Scientist: How does a binder grip a surface where exposed hydrophobic side chains lie among acidic and basic ones? It has to cover the greasy parts without leaving a buried charge unpaired. Our target is a ubiquinol-cytochrome c chaperone domain-containing protein from Alphaproteobacteria, and the binder is a nanobody, numbered sequentially along its chain.

Target: MVFERLFKGRNTKHAAAALYDSVVQQARRPELYTLLGVPDTIDGRFDVLVLHVHLILRRLRGDGASMTGFAQALFDALFFDMDRTLRAMGVGDMSVGKRVKDMIRAYYGRAAAYDAALQVDDDALLLDALGRNVFAGAPGPDGGVGLARYVRRSVDAIAAHSSSDILAGGVRFPDLLPMGDGV

Starting nanobody: QVQLQESGGGLVQAGGSLRLSCAASGSTLSGYSMGWYRQAPGKEREFVATIGWFGSTYYADSVKGRFTISRDNAKNTVYLQMNSLKPEDTAVYYCAVGEGNSLRRPSDAAYWGQGTQVTVSS

Colleague: Every structure and outcome here is a computed prediction, and none is a measurement of binding. At the start, the nanobody's CDR2 sits over target Asp43 and a hydrophobic patch that includes Phe46 and Met103. CDR1 lies by target Lys98 and Asp102, while CDR3 reaches target Asp47, Arg132 and the loop around Ala136.

Scientist: What happens with S30D in CDR1 and S102D in CDR3?

Colleague: The candidate comes out behind the start in the prediction, with no reliable binding mode. Binder Ser30 hydrogen-bonds to target Asp102, and binder Ser102 to the backbone of target Ala136 and Gly137. Aspartate could repel that acid and cannot donate to backbone carbonyls, so either edit may be responsible.

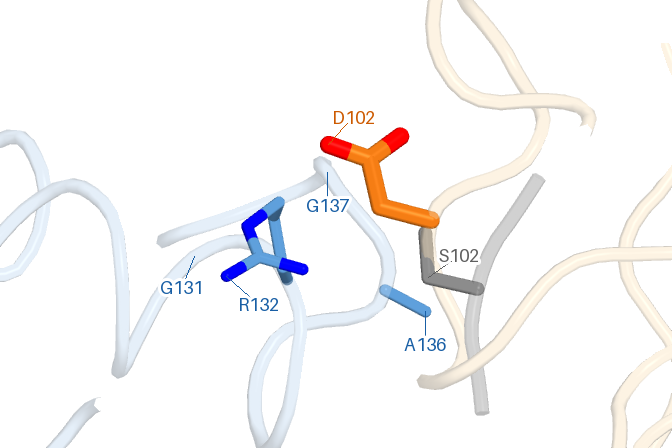
Edit S102D near target Ala136 and Gly137, with the old side chain gray, the new one orange and target residues blue. The close-ups each come from a single predicted structure, whose polar contacts are dashed; some don't hold up in repeat predictions, and the text doesn't count them.

Scientist: And W53Y, in CDR2?

Colleague: Predicted affinity falls. Binder Trp53 rests against target Met103, Ala106 and Arg110. The smaller ring may cover them less well in this setting, but the tyrosine candidate cannot be placed with confidence, so its contacts are unknown.

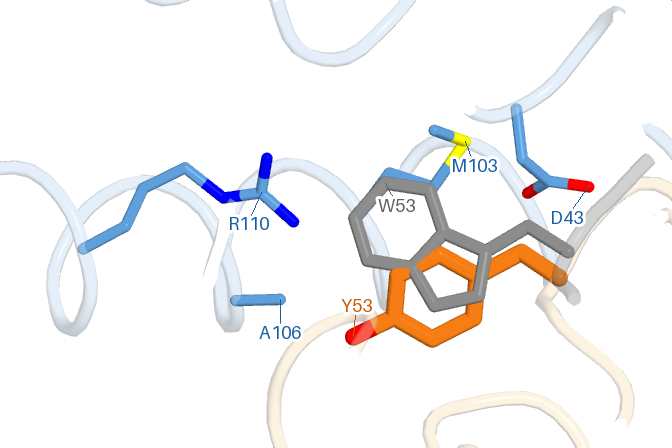
Edit W53Y with target Asp43, Met103, Ala106 and Arg110.

Scientist: How does S56R fare, further along that loop?

Colleague: It is predicted to be severely damaging, and the model finds no trustworthy pose. Binder Ser56 hydrogen-bonds to target Thr41 and Asp43. Arginine might seem a natural partner for an acid, but it is probably too long to reproduce a small hydroxyl's close fit.

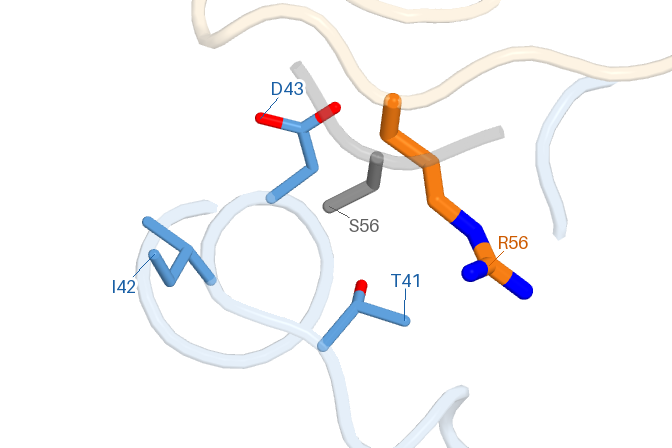
Edit S56R beside target Thr41, Ile42 and Asp43.

Scientist: What about F54Y with Y58W, both in CDR2?

Colleague: The pair is expected to hurt, again leaving the pose uncertain. Binder Phe54 lies among target Ile42, Phe46, Leu86, Met89 and Met103, an awkward environment for an added hydroxyl. Binder Tyr58 hydrogen-bonds to target Thr41, and tryptophan lacks its hydroxyl. Either could explain the result.

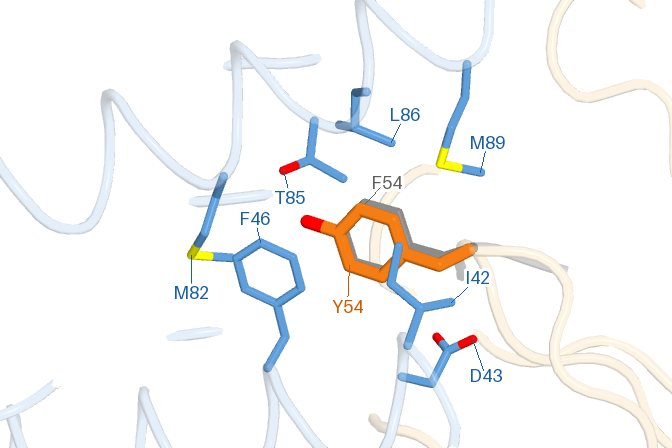
Edit F54Y among target Ile42, Phe46, Leu86 and Met89.

Scientist: Suppose the edits are F54L and, in CDR3, N101S.

Colleague: Predicted affinity rises, and this candidate becomes the running best. Binder Leu54 keeps target Ile42, Phe46 and Met103, trading Thr85, Leu86 and Met89 for Met82. Binder Asn101 bonded to target Asp43 and Asp47, whereas serine bonds to the backbone of target Arg132 and touches Asn133. Binder Trp53 also gains a backbone bond to target Arg99. Both loops may seat better, though the credit cannot be divided.

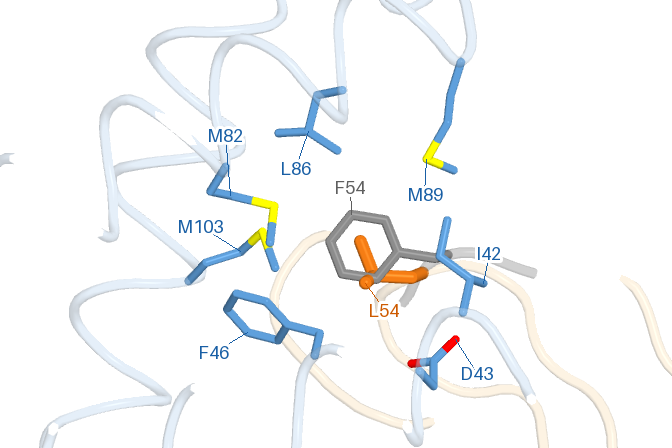
Edit F54L with target Ile42, Phe46, Met82 and Met103.

Scientist: What does W53Y do in this background?

Colleague: It comes out far ahead in the prediction and joins Leu54 and Ser101 in the running best. Tyrosine keeps the backbone bonds to target Asp43 and Arg99 and the packing on Phe46 and Met103, while adding hydrogen bonds to Asp47 and Arg110. Its hydroxyl can both donate and accept, which suits that mixed pair. Since the same edit was unfavorable earlier, its value apparently depends on the residues at binder positions 54 and 101.

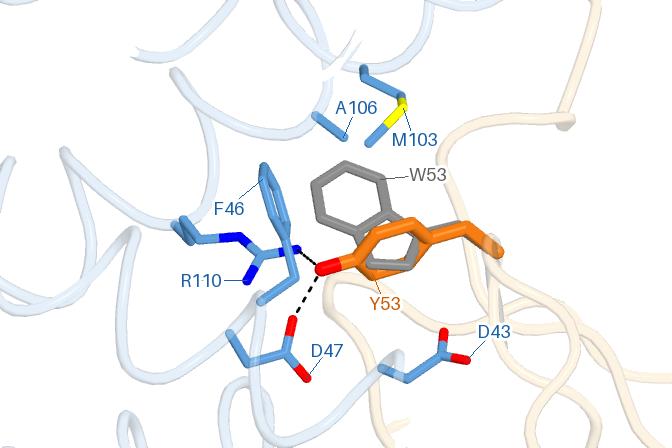
Edit W53Y with target Phe46, Asp47, Met103 and Arg110.

Scientist: Where does Y53W together with S56G leave us?

Colleague: Far behind in the prediction, with no dependable pose. The candidate loses both the binder hydroxyl serving target Asp47 and Arg110 and the one serving target Thr41 and Asp43. Glycine may also loosen CDR2.

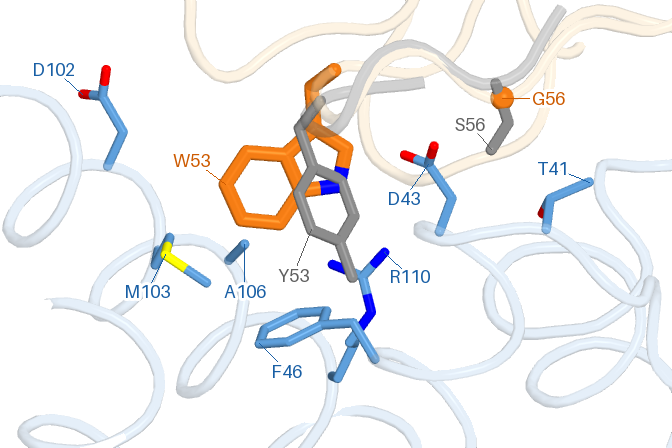
Edits Y53W and S56G near target Thr41, Asp43 and Arg110.

Scientist: And Y53W paired with S101N?

Colleague: Predicted affinity drops sharply. Binder Trp53 packs well but lacks tyrosine's bonds to target Asp47 and Arg110. Binder Asn101 bonds to target Asp43 and Asp47, yet holds less of the backbone at Arg132 and Asn133 than serine does. CDR1 also loses contact with target Arg105 and Ala106. This suggests that Tyr53 and Ser101 work well together.

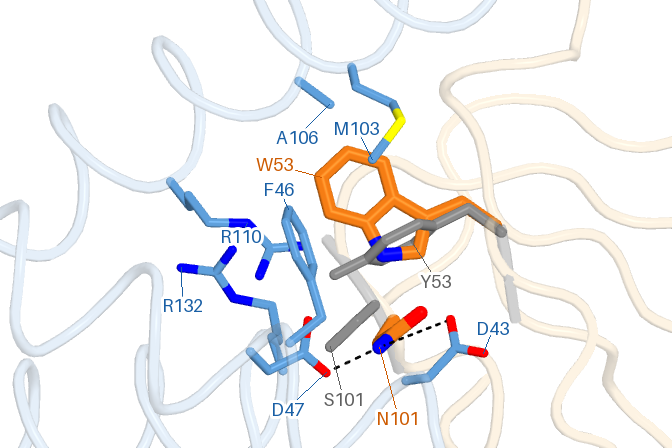
Edits Y53W and S101N with target Asp43, Asp47, Arg110 and Arg132.

Scientist: What comes of T28S in CDR1 with G98S at the base of CDR3?

Colleague: They are predicted to be advantageous, and both are carried into the running best. Binder Ser28 keeps threonine's hydrogen bonds to target Lys98, Asp102 and Arg105, shedding only the packing on Lys98. Binder position 98 has no lasting contact with the target either way. The contacts don't explain the gain.

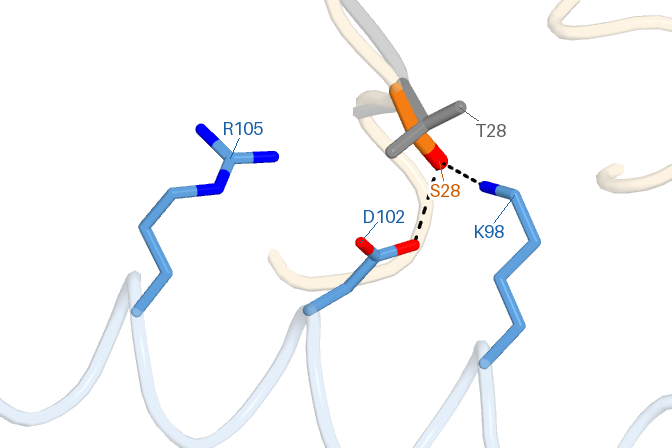
Edit T28S beside target Lys98, Asp102 and Arg105.

Scientist: How about G52N, in CDR2?

Colleague: That is expected to hurt badly, and no convincing pose emerges. Binder Gly52 only grazes target Asp43, but the residues just after it bond closely to that acid. An added side chain may crowd them or alter the loop's shape.

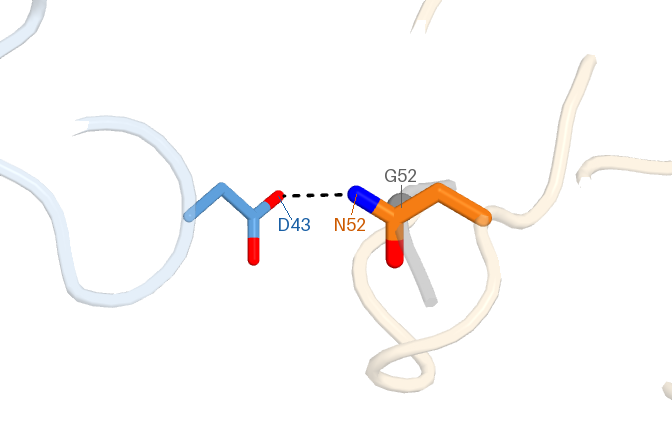
Edit G52N next to target Asp43.

Scientist: What is the effect of S30N with D108G in CDR3?

Colleague: The candidate comes out behind in the prediction. Binder Asn30 still bonds to target Asp102, and binder position 108 remains at the fringe, but the nanobody shifts. Its framework gains contacts with target Gly137 and Ala138, while binder Ser28 loses its bond to target Lys98 and binder Ser101 loses bonds to target Asp47 and Arg132. The new contacts apparently don't compensate.

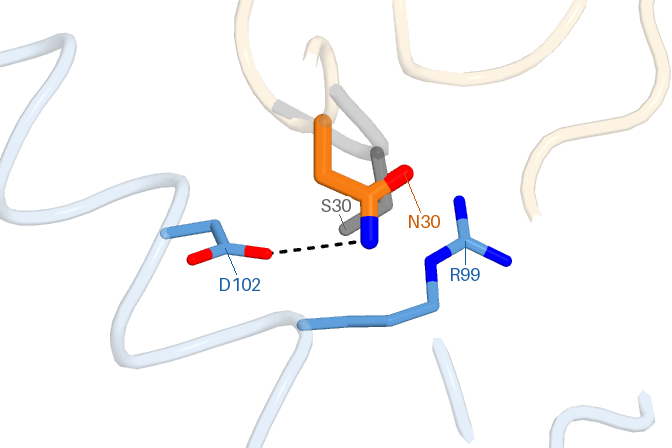
Edit S30N near target Arg99 and Asp102.

Scientist: Take S101Y and R104T, both in CDR3.

Colleague: Predicted affinity falls steeply. Binder Ser101 links target Asp47 to the backbone from Arg132 to Val134. Tyrosine lies against target Arg110 and Asn133 and makes none of those bonds, probably because its hydroxyl sits too far out. Binder Thr104 moves arginine's hydrogen bond from the backbone of target Gly137 to Ala136, and may contribute too.

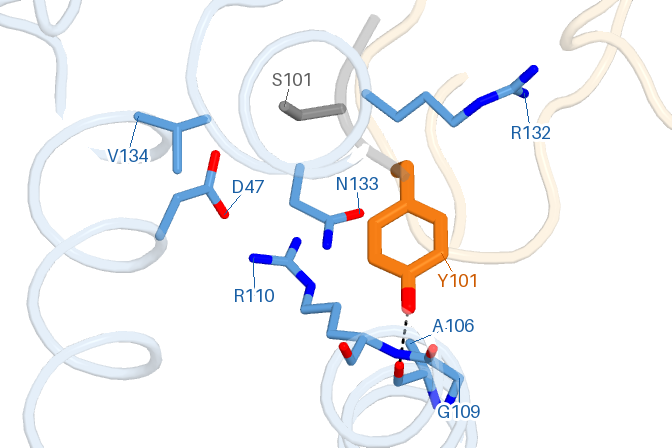
Edit S101Y with target Asp47, Arg110, Arg132 and Asn133.

Scientist: And S101H alone?

Colleague: It too is predicted to be highly damaging. Histidine bonds to target Asp47 and Arg110 and keeps the backbone-to-backbone bond with Arg132, but loses serine's side-chain bonds to the target backbone. Reaching the acid is evidently not enough, and a small hydroxyl seems to fit this space best.

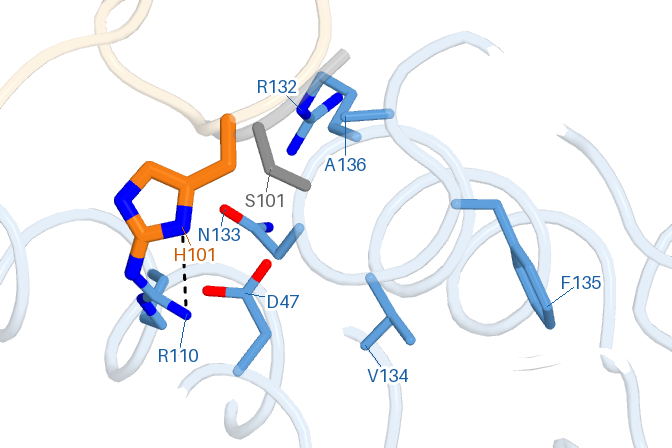
Edit S101H with target Asp47, Arg110, Arg132 and Val134.

Scientist: What does L54Y do?

Colleague: It is expected to hurt. Tyrosine reaches target Thr85, Leu86 and Met89, as phenylalanine did, but leaves Met82, and binder Ser56 loses its bond to target Thr41. I infer that the larger, more polar ring unsettles CDR2 despite touching more of the target.

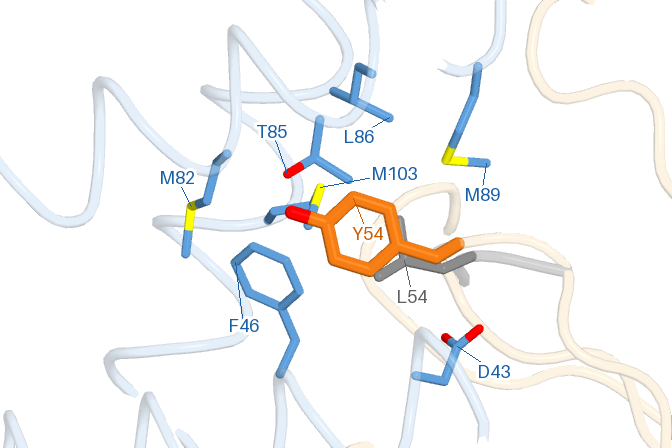
Edit L54Y among target Phe46, Met82, Leu86 and Met89.

Scientist: How do G55S in CDR2 and R104I in CDR3 turn out?

Colleague: They come out far behind in the prediction. Binder Ser55 keeps the backbone bond to target Asp43, but neighboring Ser56 loses target Thr41. Binder Ile104 touches target Ala136 and Gly137 yet cannot replace arginine's hydrogen bond to the Gly137 backbone. A strained CDR2 turn or that missing donor could be the cause.

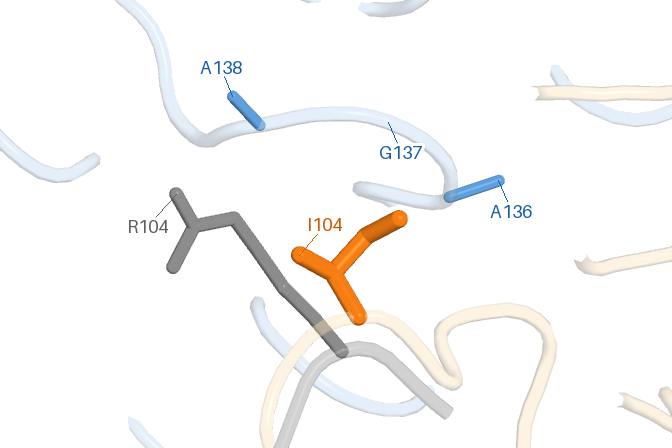
Edit R104I beside target Ala136, Gly137 and Ala138.

Scientist: What about G31S in CDR1 with L54G?

Colleague: Predicted affinity falls a long way. Binder Gly54 keeps the backbone bond to target Asp43 but gives up all of leucine's packing, presumably leaving the hydrophobic patch uncovered. Binder Ser31 makes only glancing contact, though CDR1 loses several of its bonds to target Lys98, Asp102 and Arg105, so both edits may matter.

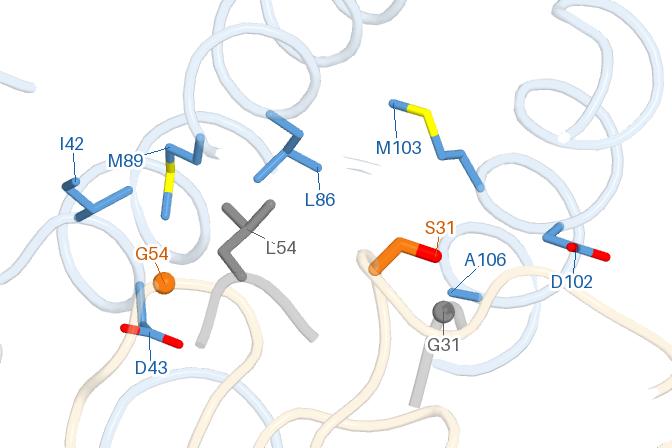
Edits L54G and G31S near target Ile42, Asp102 and Met103.

Scientist: And Y53W combined with D108Y?

Colleague: The pair is predicted to be tolerated, with about the same result, so the running best stands. Binder Trp53 loses the bond to target Asp47 but touches Leu86, while binder Tyr108 settles against target Gly131 and Arg132. That added packing might offset a loss at position 53, or both edits might be nearly neutral here.

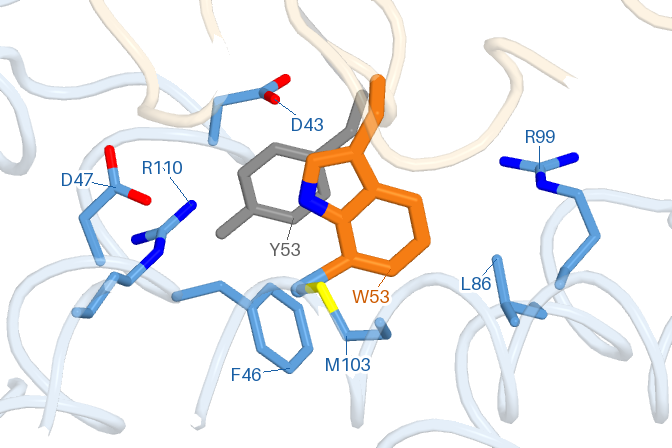
Edit Y53W with target Asp47, Leu86 and Met103.

Scientist: What happens with S102G and L103K in CDR3?

Colleague: They are expected to hurt greatly. Binder Ser102 lies against target Arg132 and shares a backbone bond with it, and glycine loses both interactions. Binder Leu103 only brushes target Ala136, whereas lysine brings a positive charge close to Arg132. Binder Asp108 also ends up near target Asp128. Repulsion and a looser loop are both plausible causes.

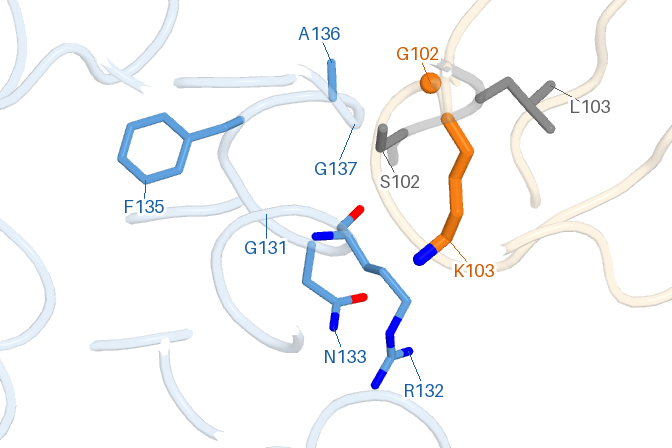
Edits S102G and L103K near target Arg132, Ala136 and Gly137.

Scientist: Which design is best overall?

Colleague: The one carrying T28S, W53Y, F54L, G98S and N101S. It comes out far ahead of the start in the prediction, and its interface is modelled with confidence.

Final nanobody: QVQLQESGGGLVQAGGSLRLSCAASGSSLSGYSMGWYRQAPGKEREFVATIGYLGSTYYADSVKGRFTISRDNAKNTVYLQMNSLKPEDTAVYYCAVSEGSSLRRPSDAAYWGQGTQVTVSS

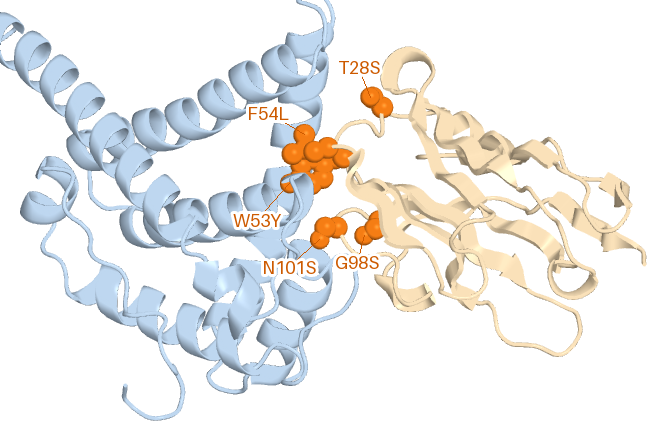
The whole final complex, with the target pale blue, the binder pale orange and side chains that differ from the start as orange spheres.

Scientist: So what does this target want from a binder?

Colleague: The predictions favor a compact CDR2 whose backbone and Ser56 hydroxyl hold target Asp43, with glycines retained at binder positions 52 and 55. Binder position 54 suits a medium-sized hydrophobic side chain, leucine, against target Ile42, Phe46, Met82 and Met103. With Leu54 and Ser101 present, binder Tyr53 is favored for pairing ring packing with a bond to target Asp47, and binder Tyr58 supplies a bond to target Thr41.

In CDR3, they favor serine at 101 to bridge target Asp47 and the backbone around Arg132. The best design also keeps binder Ser102 against that arginine, binder Arg104 bonded to target Gly137, and binder Arg105 in a salt bridge with target Asp128. In CDR1, serines at 28 and 30 serve target Asp102 and its basic neighbors. The predictions argue against bulky side chains at binder positions 52, 56 and 101, tyrosine or glycine at 54, and probably like charges beside target Asp102 or Arg132.